# Side-chain swaps in an antibody against a HEAT repeat protein

The target is a HEAT repeat domain-containing protein from Actinomycetes.

Target sequence: MSRTFREAMWLMRRHDPQRREDGFNLLRPVAHEHVDELIEAFHAERDDHGLRYWLLELIGEARSDTALPVLAAQLDADDELFRTCAERSLRLLDTKEARRLLYEWNQRASGDHRRANRG

Starting antibody Fv, numbered sequentially along each chain: VH: EVQLVQSGAEVKKPGESLKISCKGSGYTSIKYYIGWVRQMPGKGLEWMGIIFPFLSDIRYSPSFQGQVTISADKSITTAYLQWSSLKASDTAMYYCARRDLFARPDTLHWGQGTLVTVSS VL: DIVMTQTPLSSPVTLGQPASISCRSSQSLLSSSGRTYLYWLQQRPGQPPRLLIYEASNRASGVPDRFSGSGAGTDFTLKISRVEAEDVGVYYCMQLRETPYTFGGGTKVEIK

Co-folded model of the target and the binder:
Amino acid sequence: MSRTFREAMWLMRRHDPQRREDGFNLLRPVAHEHVDELIEAFHAERDDHGLRYWLLELIGEARSDTALPVLAAQLDADDELFRTCAERSLRLLDTKEARRLLYEWNQRASGDHRRANRG
Amino acid sequence: EVQLVQSGAEVKKPGESLKISCKGSGYTSIKYYIGWVRQMPGKGLEWMGIIFPFLSDIRYSPSFQGQVTISADKSITTAYLQWSSLKASDTAMYYCARRDLFARPDTLHWGQGTLVTVSS
Amino acid sequence: DIVMTQTPLSSPVTLGQPASISCRSSQSLLSSSGRTYLYWLQQRPGQPPRLLIYEASNRASGVPDRFSGSGAGTDFTLKISRVEAEDVGVYYCMQLRETPYTFGGGTKVEIK
């Protein structure tokens, strides 16, 4: 685990908004180098929903096919922030599989008021 | 663009409860914090705490922990500051402020303030 | 807690002349990500605070170029190159480096 990843995770685990943002900004430009670690940390975190959200944002920033399963799962997350983040991350990834996942998700959302009622 | 409109002035007696509000409009993102700031008559600014409404992530200043409750109703983009039992020393102007996560340039938008007067 | 010390407390100024306000923090406001979490606010009489300068030196939207911020680490300055009648009010520095967030004591700028 790189020094940069360790430092960023320590900062993001602080319950101070500015320290979390600092940790995010340390990893954002190098997220593609840490995809597996980010996914592992996301799955491991059960209690700190803020940290889970920041990790999901970084997973999306990594723009990696490795993230397709976690992003697909978060399309149906209970929390709107997680759903919105997953949708945007898949649009930015823009591979054939990402587009297929979004198409299928939009089809089941058409039979559900969730998308129609959210801006 | 972003606007924060606070509830109107309040005149209360010691021991009464109070909940004041900060309603936002013009939002382009749901990724934001709402902070509360106190300004006692003739005095400077004091940070009371913040909330990230969509995650219900709340942090209080130690000076205000246990003295007030910060909450939000994200369905109507409104944050709240609440006392269960007001004291005369709570007489002050209360401001809300919004900071957007990941915004470039950095932003800080302020409500117009709510004057709370607590007197016998 | 990061203590913010602001001087002077009062700055009476002749219209059209410069004003300079100092802010010192008890700890560095430079984060490990390279950003400096020092902000300047203006509070005109009877009005809410307004953001003037973010991250030590950047003017917020709509702020005239007669306002400038400088400094790094623990020492910061707000300058008004030519004070106008509308600049009367109280100016605060504020740190967002770590909680609890803290303000300087304020500097009252007034026309003499």

All structures and binding changes here are computed predictions, not measurements.

## 1. Light Ser32Lys

Applied to the starting design, our first reference, light Ser32Lys is predicted to disfavor binding. This CDR-L1 serine only grazes target Glu7, Leu11 and Leu26, and the lysine variant has no reliable pose. A nearby glutamate might seem to invite a positive charge, but the site may lack room for a long side chain. Serine stays.

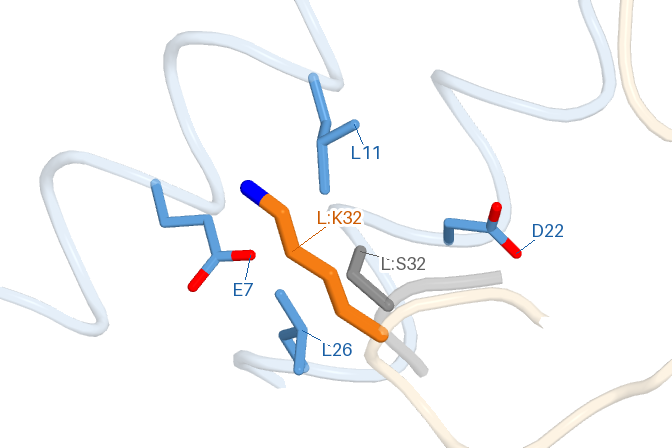
Light Ser32Lys overlaid on the reference pose, with the old side chain gray, the new one orange, and target Glu7, Leu11, Asp22 and Leu26 blue. Each close-up shows one of several predicted models, with close polar atoms joined by dashes; the text goes by what most predictions agree on, which may be fewer bonds.

## 2. Light Glu98Asp

Against the reference, light Glu98Asp comes out worse in predicted binding. The CDR-L3 glutamate forms a salt bridge with target Arg19; with aspartate, the complex cannot be placed with confidence. Aspartate keeps the charge but is one carbon shorter, so reach probably matters. The swap is dropped.

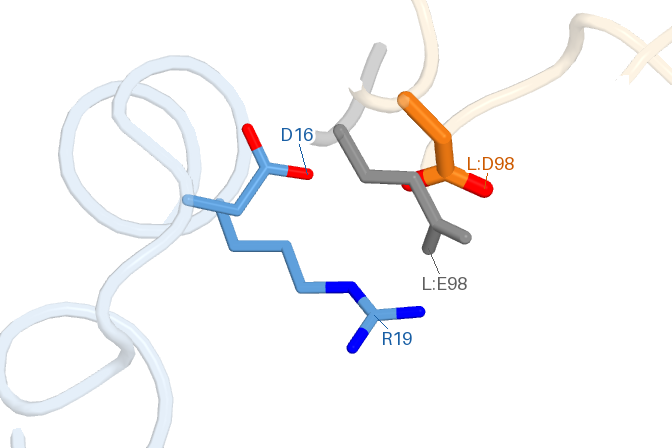
Light Glu98Asp beside target Asp16 and Arg19.

## 3. Heavy Lys31Arg

With heavy Lys31Arg, the antibody is expected to bind less avidly. The CDR-H1 lysine rests against target Tyr53 and pairs with Glu57, close to the positive Arg88. The variant's pose is uncertain, but arginine's broader charged head may be harder to fit beside another arginine. Lysine is kept.

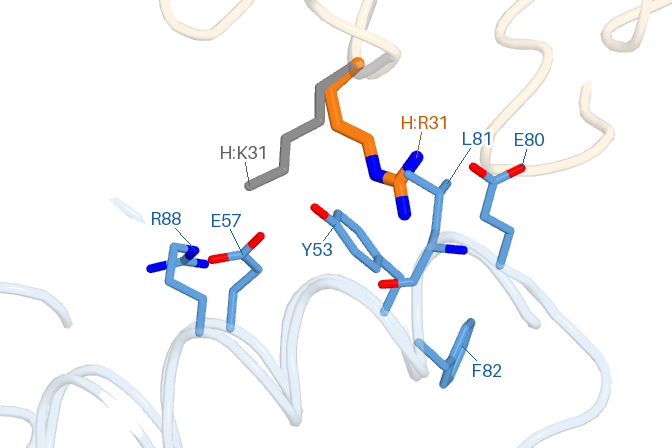
Heavy Lys31Arg overlaid on the reference pose, near target Tyr53, Glu57, Leu81 and Arg88.

## 4. Heavy Leu55Arg

This step makes the swap heavy Leu55Arg, and what follows is a predicted impairment of binding. In CDR-H2, the leucine lies against target Gly50 and Leu81. No dependable pose emerges with arginine, whose length and charge plausibly suit these nonpolar contacts poorly. The reference is unchanged.

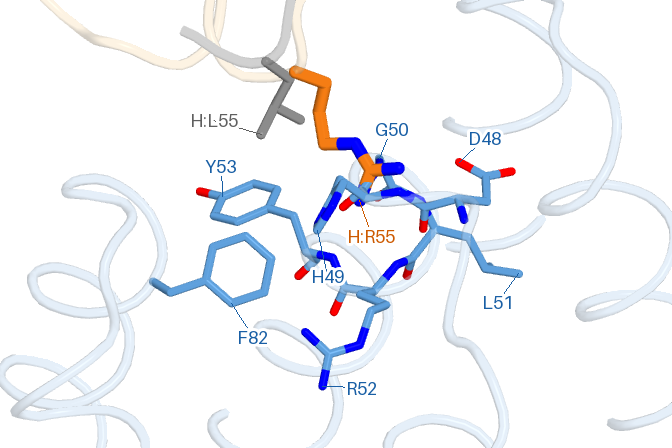
Heavy Leu55Arg overlaid on the reference pose, among target Asp48, His49, Gly50 and Tyr53.

## 5. Heavy Phe54Tyr

The computed effect of heavy Phe54Tyr on binding is positive. Either ring at this CDR-H2 position touches target Leu81, and the added hydroxyl shows no hydrogen bond to the target.

The differences lie elsewhere. Heavy Lys31 now packs against target Glu57, and light Thr99 gains a hydrogen bond to target Asp16 and contact with Pro17, while light Tyr37 stops packing against target Asp22. A subtle resettling of the interface may account for the gain. This variant becomes the reference.

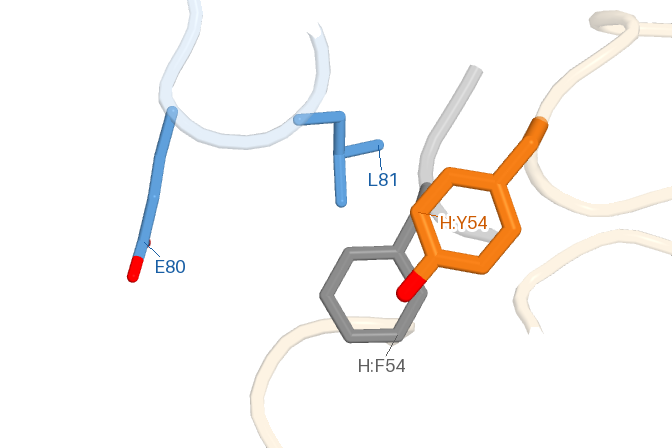
Heavy Phe54Tyr next to target Glu80 and Leu81.

## 6. Heavy Asp57His

It would seem that heavy Asp57His leaves predicted affinity lower. The CDR-H2 aspartate sits against target His15, and the variant gives no trustworthy pose. That target histidine follows two arginines in the sequence, so a small acid may suit the area better than a bulkier, mostly neutral ring. Aspartate remains.

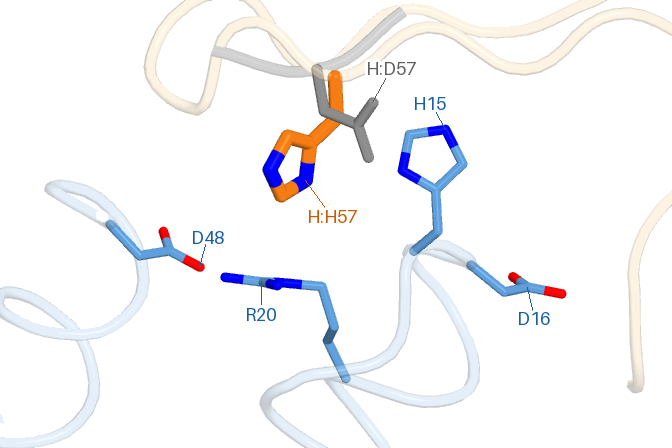
Heavy Asp57His with target His15, Asp16, Arg20 and Asp48.

## 7. Light Tyr101Lys

Applied to the reference, light Tyr101Lys strongly disfavors modelled binding. The CDR-L3 tyrosine leans on target Gln18, a helical residue, while the lysine variant cannot be positioned reliably. Lysine may bring a charge into a sheltered spot where nothing compensates for its loss of water. The swap is set aside.

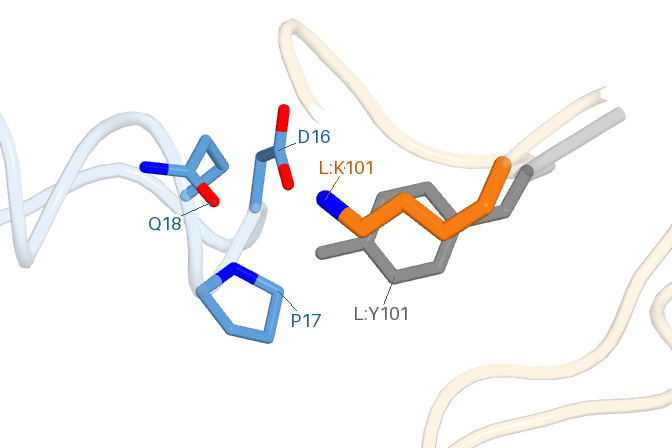
Light Tyr101Lys beside target Asp16, Pro17 and Gln18.

## 8. Light Glu98Asn

Compared with the reference, light Glu98Asn is predicted to bind far worse. Neutral asparagine cannot reproduce the glutamate's salt bridge to target Arg19, and no convincing pose results. Together with step 2, this suggests that the position needs both length and negative charge. Glutamate stays.

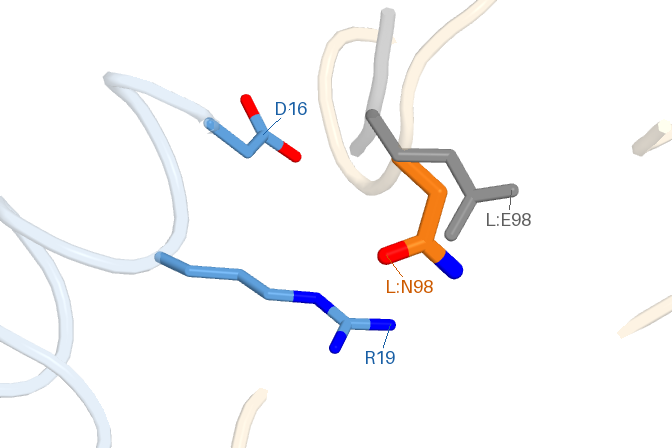
Light Glu98Asn near target Asp16 and Arg19.

## 9. Light Tyr37Arg

With light Tyr37Arg, the antibody is expected to bind much less avidly. In the reference, this CDR-L1 tyrosine both packs against and hydrogen-bonds to target Gln18 and Glu21. The variant's contacts are uncertain. Although this helix face is acidic, a flexible cation apparently cannot replace a rigid ring that holds its hydroxyl in place. Tyrosine is retained.

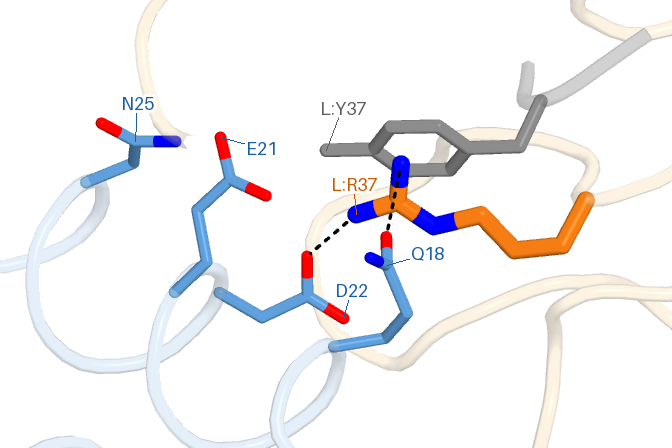
Light Tyr37Arg with target Gln18, Glu21, Asp22 and Asn25.

## 10. Heavy Phe52Ile

Here the antibody takes heavy Phe52Ile, and the predicted consequence is impaired binding. The CDR-H2 phenylalanine lies against target Pro17; the isoleucine variant has no well-defined pose. Aromatic faces pair well with proline rings, and isoleucine, though also hydrophobic, probably offers the less suitable shape. The reference stands.

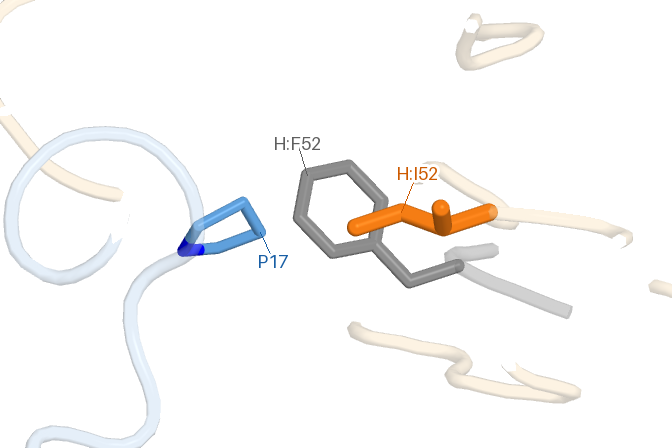
Heavy Phe52Ile beside target Pro17.

## 11. Heavy Tyr54Lys

The computed effect of heavy Tyr54Lys on binding is roughly neutral. Lysine touches target Leu81 as tyrosine does, presumably through its hydrocarbon stem. Light Tyr37 regains its packing against target Asp22, while heavy Lys31 and light Thr99 lose theirs against target Glu57 and Pro17, respectively.

A ring thus seems optional here. Tyrosine and lysine both have a polar tip that phenylalanine lacks, which may suit the site. With no clear gain, the reference keeps tyrosine.

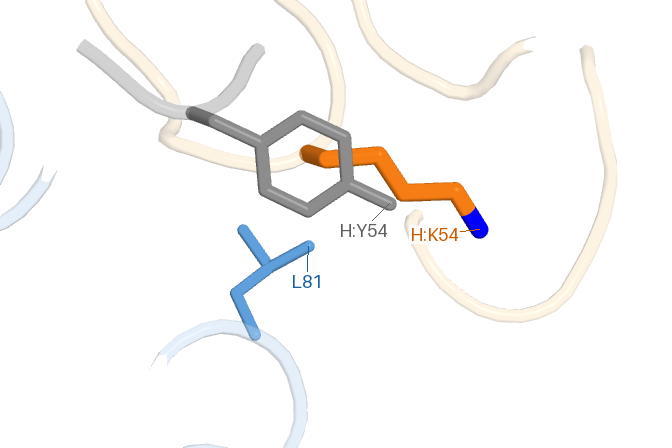
Heavy Tyr54Lys next to target Leu81.

## 12. Heavy Leu101Pro

Heavy Leu101Pro appears to leave predicted affinity much higher. Both residues at this CDR-H3 position pack against target Trp54, so the local contact does not explain the gain.

Elsewhere, heavy Phe52 reaches target Leu81, and heavy Leu55 reaches target Tyr53. Heavy Arg59 gains a salt bridge to target Asp16 while ceasing to pack against His15, and heavy Lys31 no longer packs against target Glu57. Proline restricts the backbone and may hold the loop in a shape that seats its neighbors better. This variant becomes the reference.

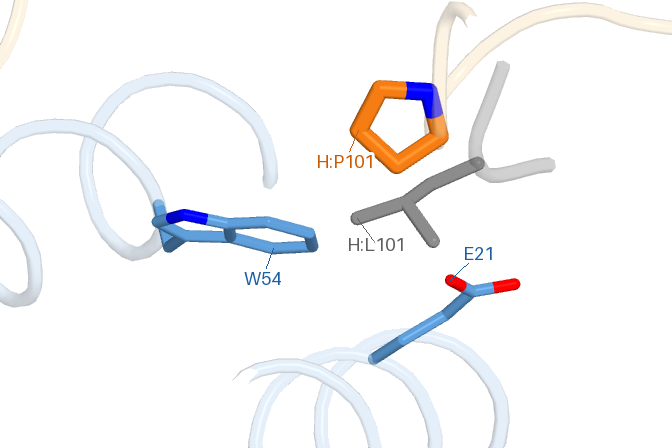
Heavy Leu101Pro with target Glu21 and Trp54.

## 13. Heavy Lys31Trp

Applied to the reference, heavy Lys31Trp is predicted to disfavor binding sharply. The lysine touches target Leu81 in this reference, whereas tryptophan lies against target Gly50, Tyr53 and Trp54, and the antibody shifts.

Heavy Ile30 picks up target Tyr53, and heavy Pro101 picks up target Glu21. However, heavy Ile50, Phe52 and Leu55 lose target Pro17, Leu81 and Tyr53, respectively. The large ring seems to win its own contacts at the expense of CDR-H2. The swap is discarded.

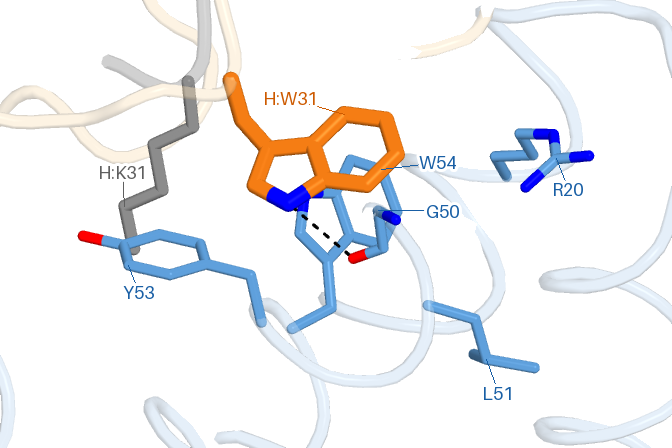
Heavy Lys31Trp, with the reference overlaid on the new pose, near target Gly50, Tyr53 and Trp54.

## 14. Light Ser33Arg

Set against the reference, light Ser33Arg ranks far worse in predicted binding. The CDR-L1 serine nestles against target Asn25 and Leu26, and the variant yields no credible pose. As with light Ser32, a long cation may simply not fit so close to the helix. Serine is kept.

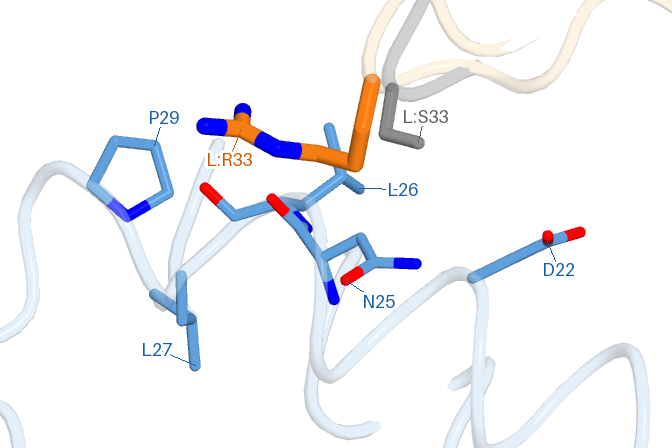
Light Ser33Arg overlaid on the reference pose, beside target Asp22, Asn25, Leu26 and Pro29.

## 15. Light Tyr101Leu

With light Tyr101Leu, the antibody is expected to bind more avidly. The tyrosine hydrogen-bonds to target Gln18 in this reference; leucine packs against that residue instead, and heavy Arg99 now supplies a hydrogen bond to it.

Light Ser31 also gains a hydrogen bond to target Asp22, heavy Pro101 meets target Glu21, and heavy Arg104 is no longer close to the like-charged target Arg28. Salt bridges are lost from heavy Arg59 to target Asp16 and from light Arg35 to target Glu21. Read with step 7, this suggests that a compact, uncharged side chain lets the surrounding residues settle better. Leucine is carried forward.

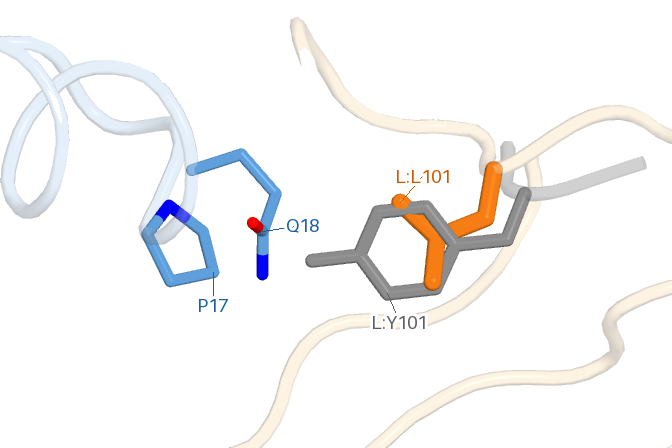
Light Tyr101Leu next to target Pro17 and Gln18.

## 16. Heavy Leu55Ile

The reference is changed by heavy Leu55Ile, and a large predicted impairment of binding follows. Leucine spans target Gly50, Tyr53 and Leu81, while isoleucine touches only His49 and Gly50. Farther away, heavy Ile30 loses target Glu80, light Ser32 loses target Leu26, and light Tyr37 loses its hydrogen bond to target Asp22.

These side chains are isomers, so shape is the likely cause: branching next to the backbone may keep isoleucine from filling the same space. Leucine stays.

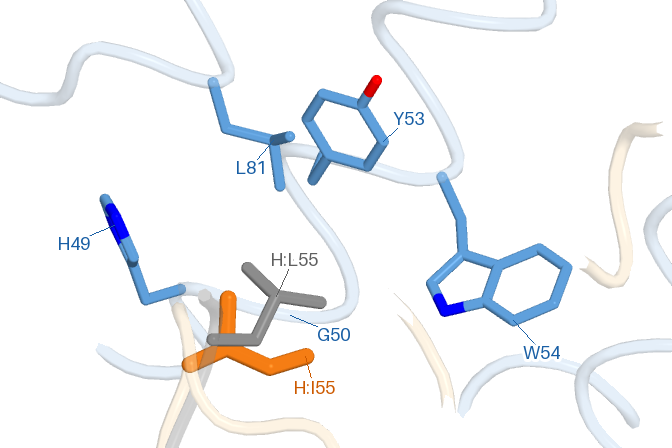
Heavy Leu55Ile among target His49, Gly50, Tyr53, Trp54 and Leu81.

## The resulting design and what the target wants

The best design of the series carries heavy Phe54Tyr, heavy Leu101Pro and light Tyr101Leu, and is predicted to bind far better than the start, with a confidently modelled interface.

Final sequence: VH: EVQLVQSGAEVKKPGESLKISCKGSGYTSIKYYIGWVRQMPGKGLEWMGIIFPYLSDIRYSPSFQGQVTISADKSITTAYLQWSSLKASDTAMYYCARRDPFARPDTLHWGQGTLVTVSS VL: DIVMTQTPLSSPVTLGQPASISCRSSQSLLSSSGRTYLYWLQQRPGQPPRLLIYEASNRASGVPDRFSGSGAGTDFTLKISRVEAEDVGVYYCMQLRETPLTFGGGTKVEIK

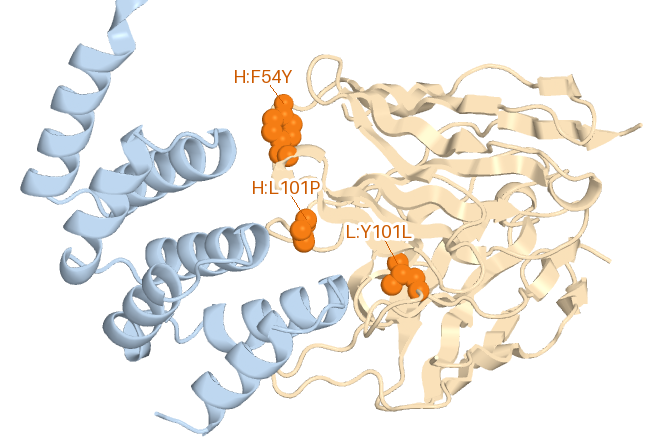
The whole final complex, with the target pale blue, the antibody pale orange, and heavy Tyr54, heavy Pro101 and light Leu101 as orange spheres.

On the heavy chain, the predictions favor closely fitted nonpolar contacts. Heavy Pro101 and Phe102 cover target Trp54, with proline much preferred to leucine at 101. Heavy Ile30, Phe52, Tyr54 and Leu55 gather around target Leu81, and heavy Tyr33 and Ile50 meet target Pro17. Heavy position 52 favors an aromatic ring and 55 the particular shape of leucine, whereas 54 accepts tyrosine or lysine. Heavy Lys31 and Arg99 add salt bridges to target Glu57 and Glu21, respectively.

On the light chain, the predictions favor a mostly polar surface along the target helix that includes Gln18 through Leu26. That means small serines at light 32 and 33, a hydrogen-bonding tyrosine at light 37, a glutamate at light 98 to reach target Arg19, and an uncharged leucine at light 101 against target Gln18.

They argue against long cations at light 32, 33, 37 and 101 or heavy 55, extra bulk at heavy 31, histidine in place of heavy Asp57, and a shortened or neutralized acid at light 98. Even beside the target's acidic residues, fit appears to count for more than added positive charge.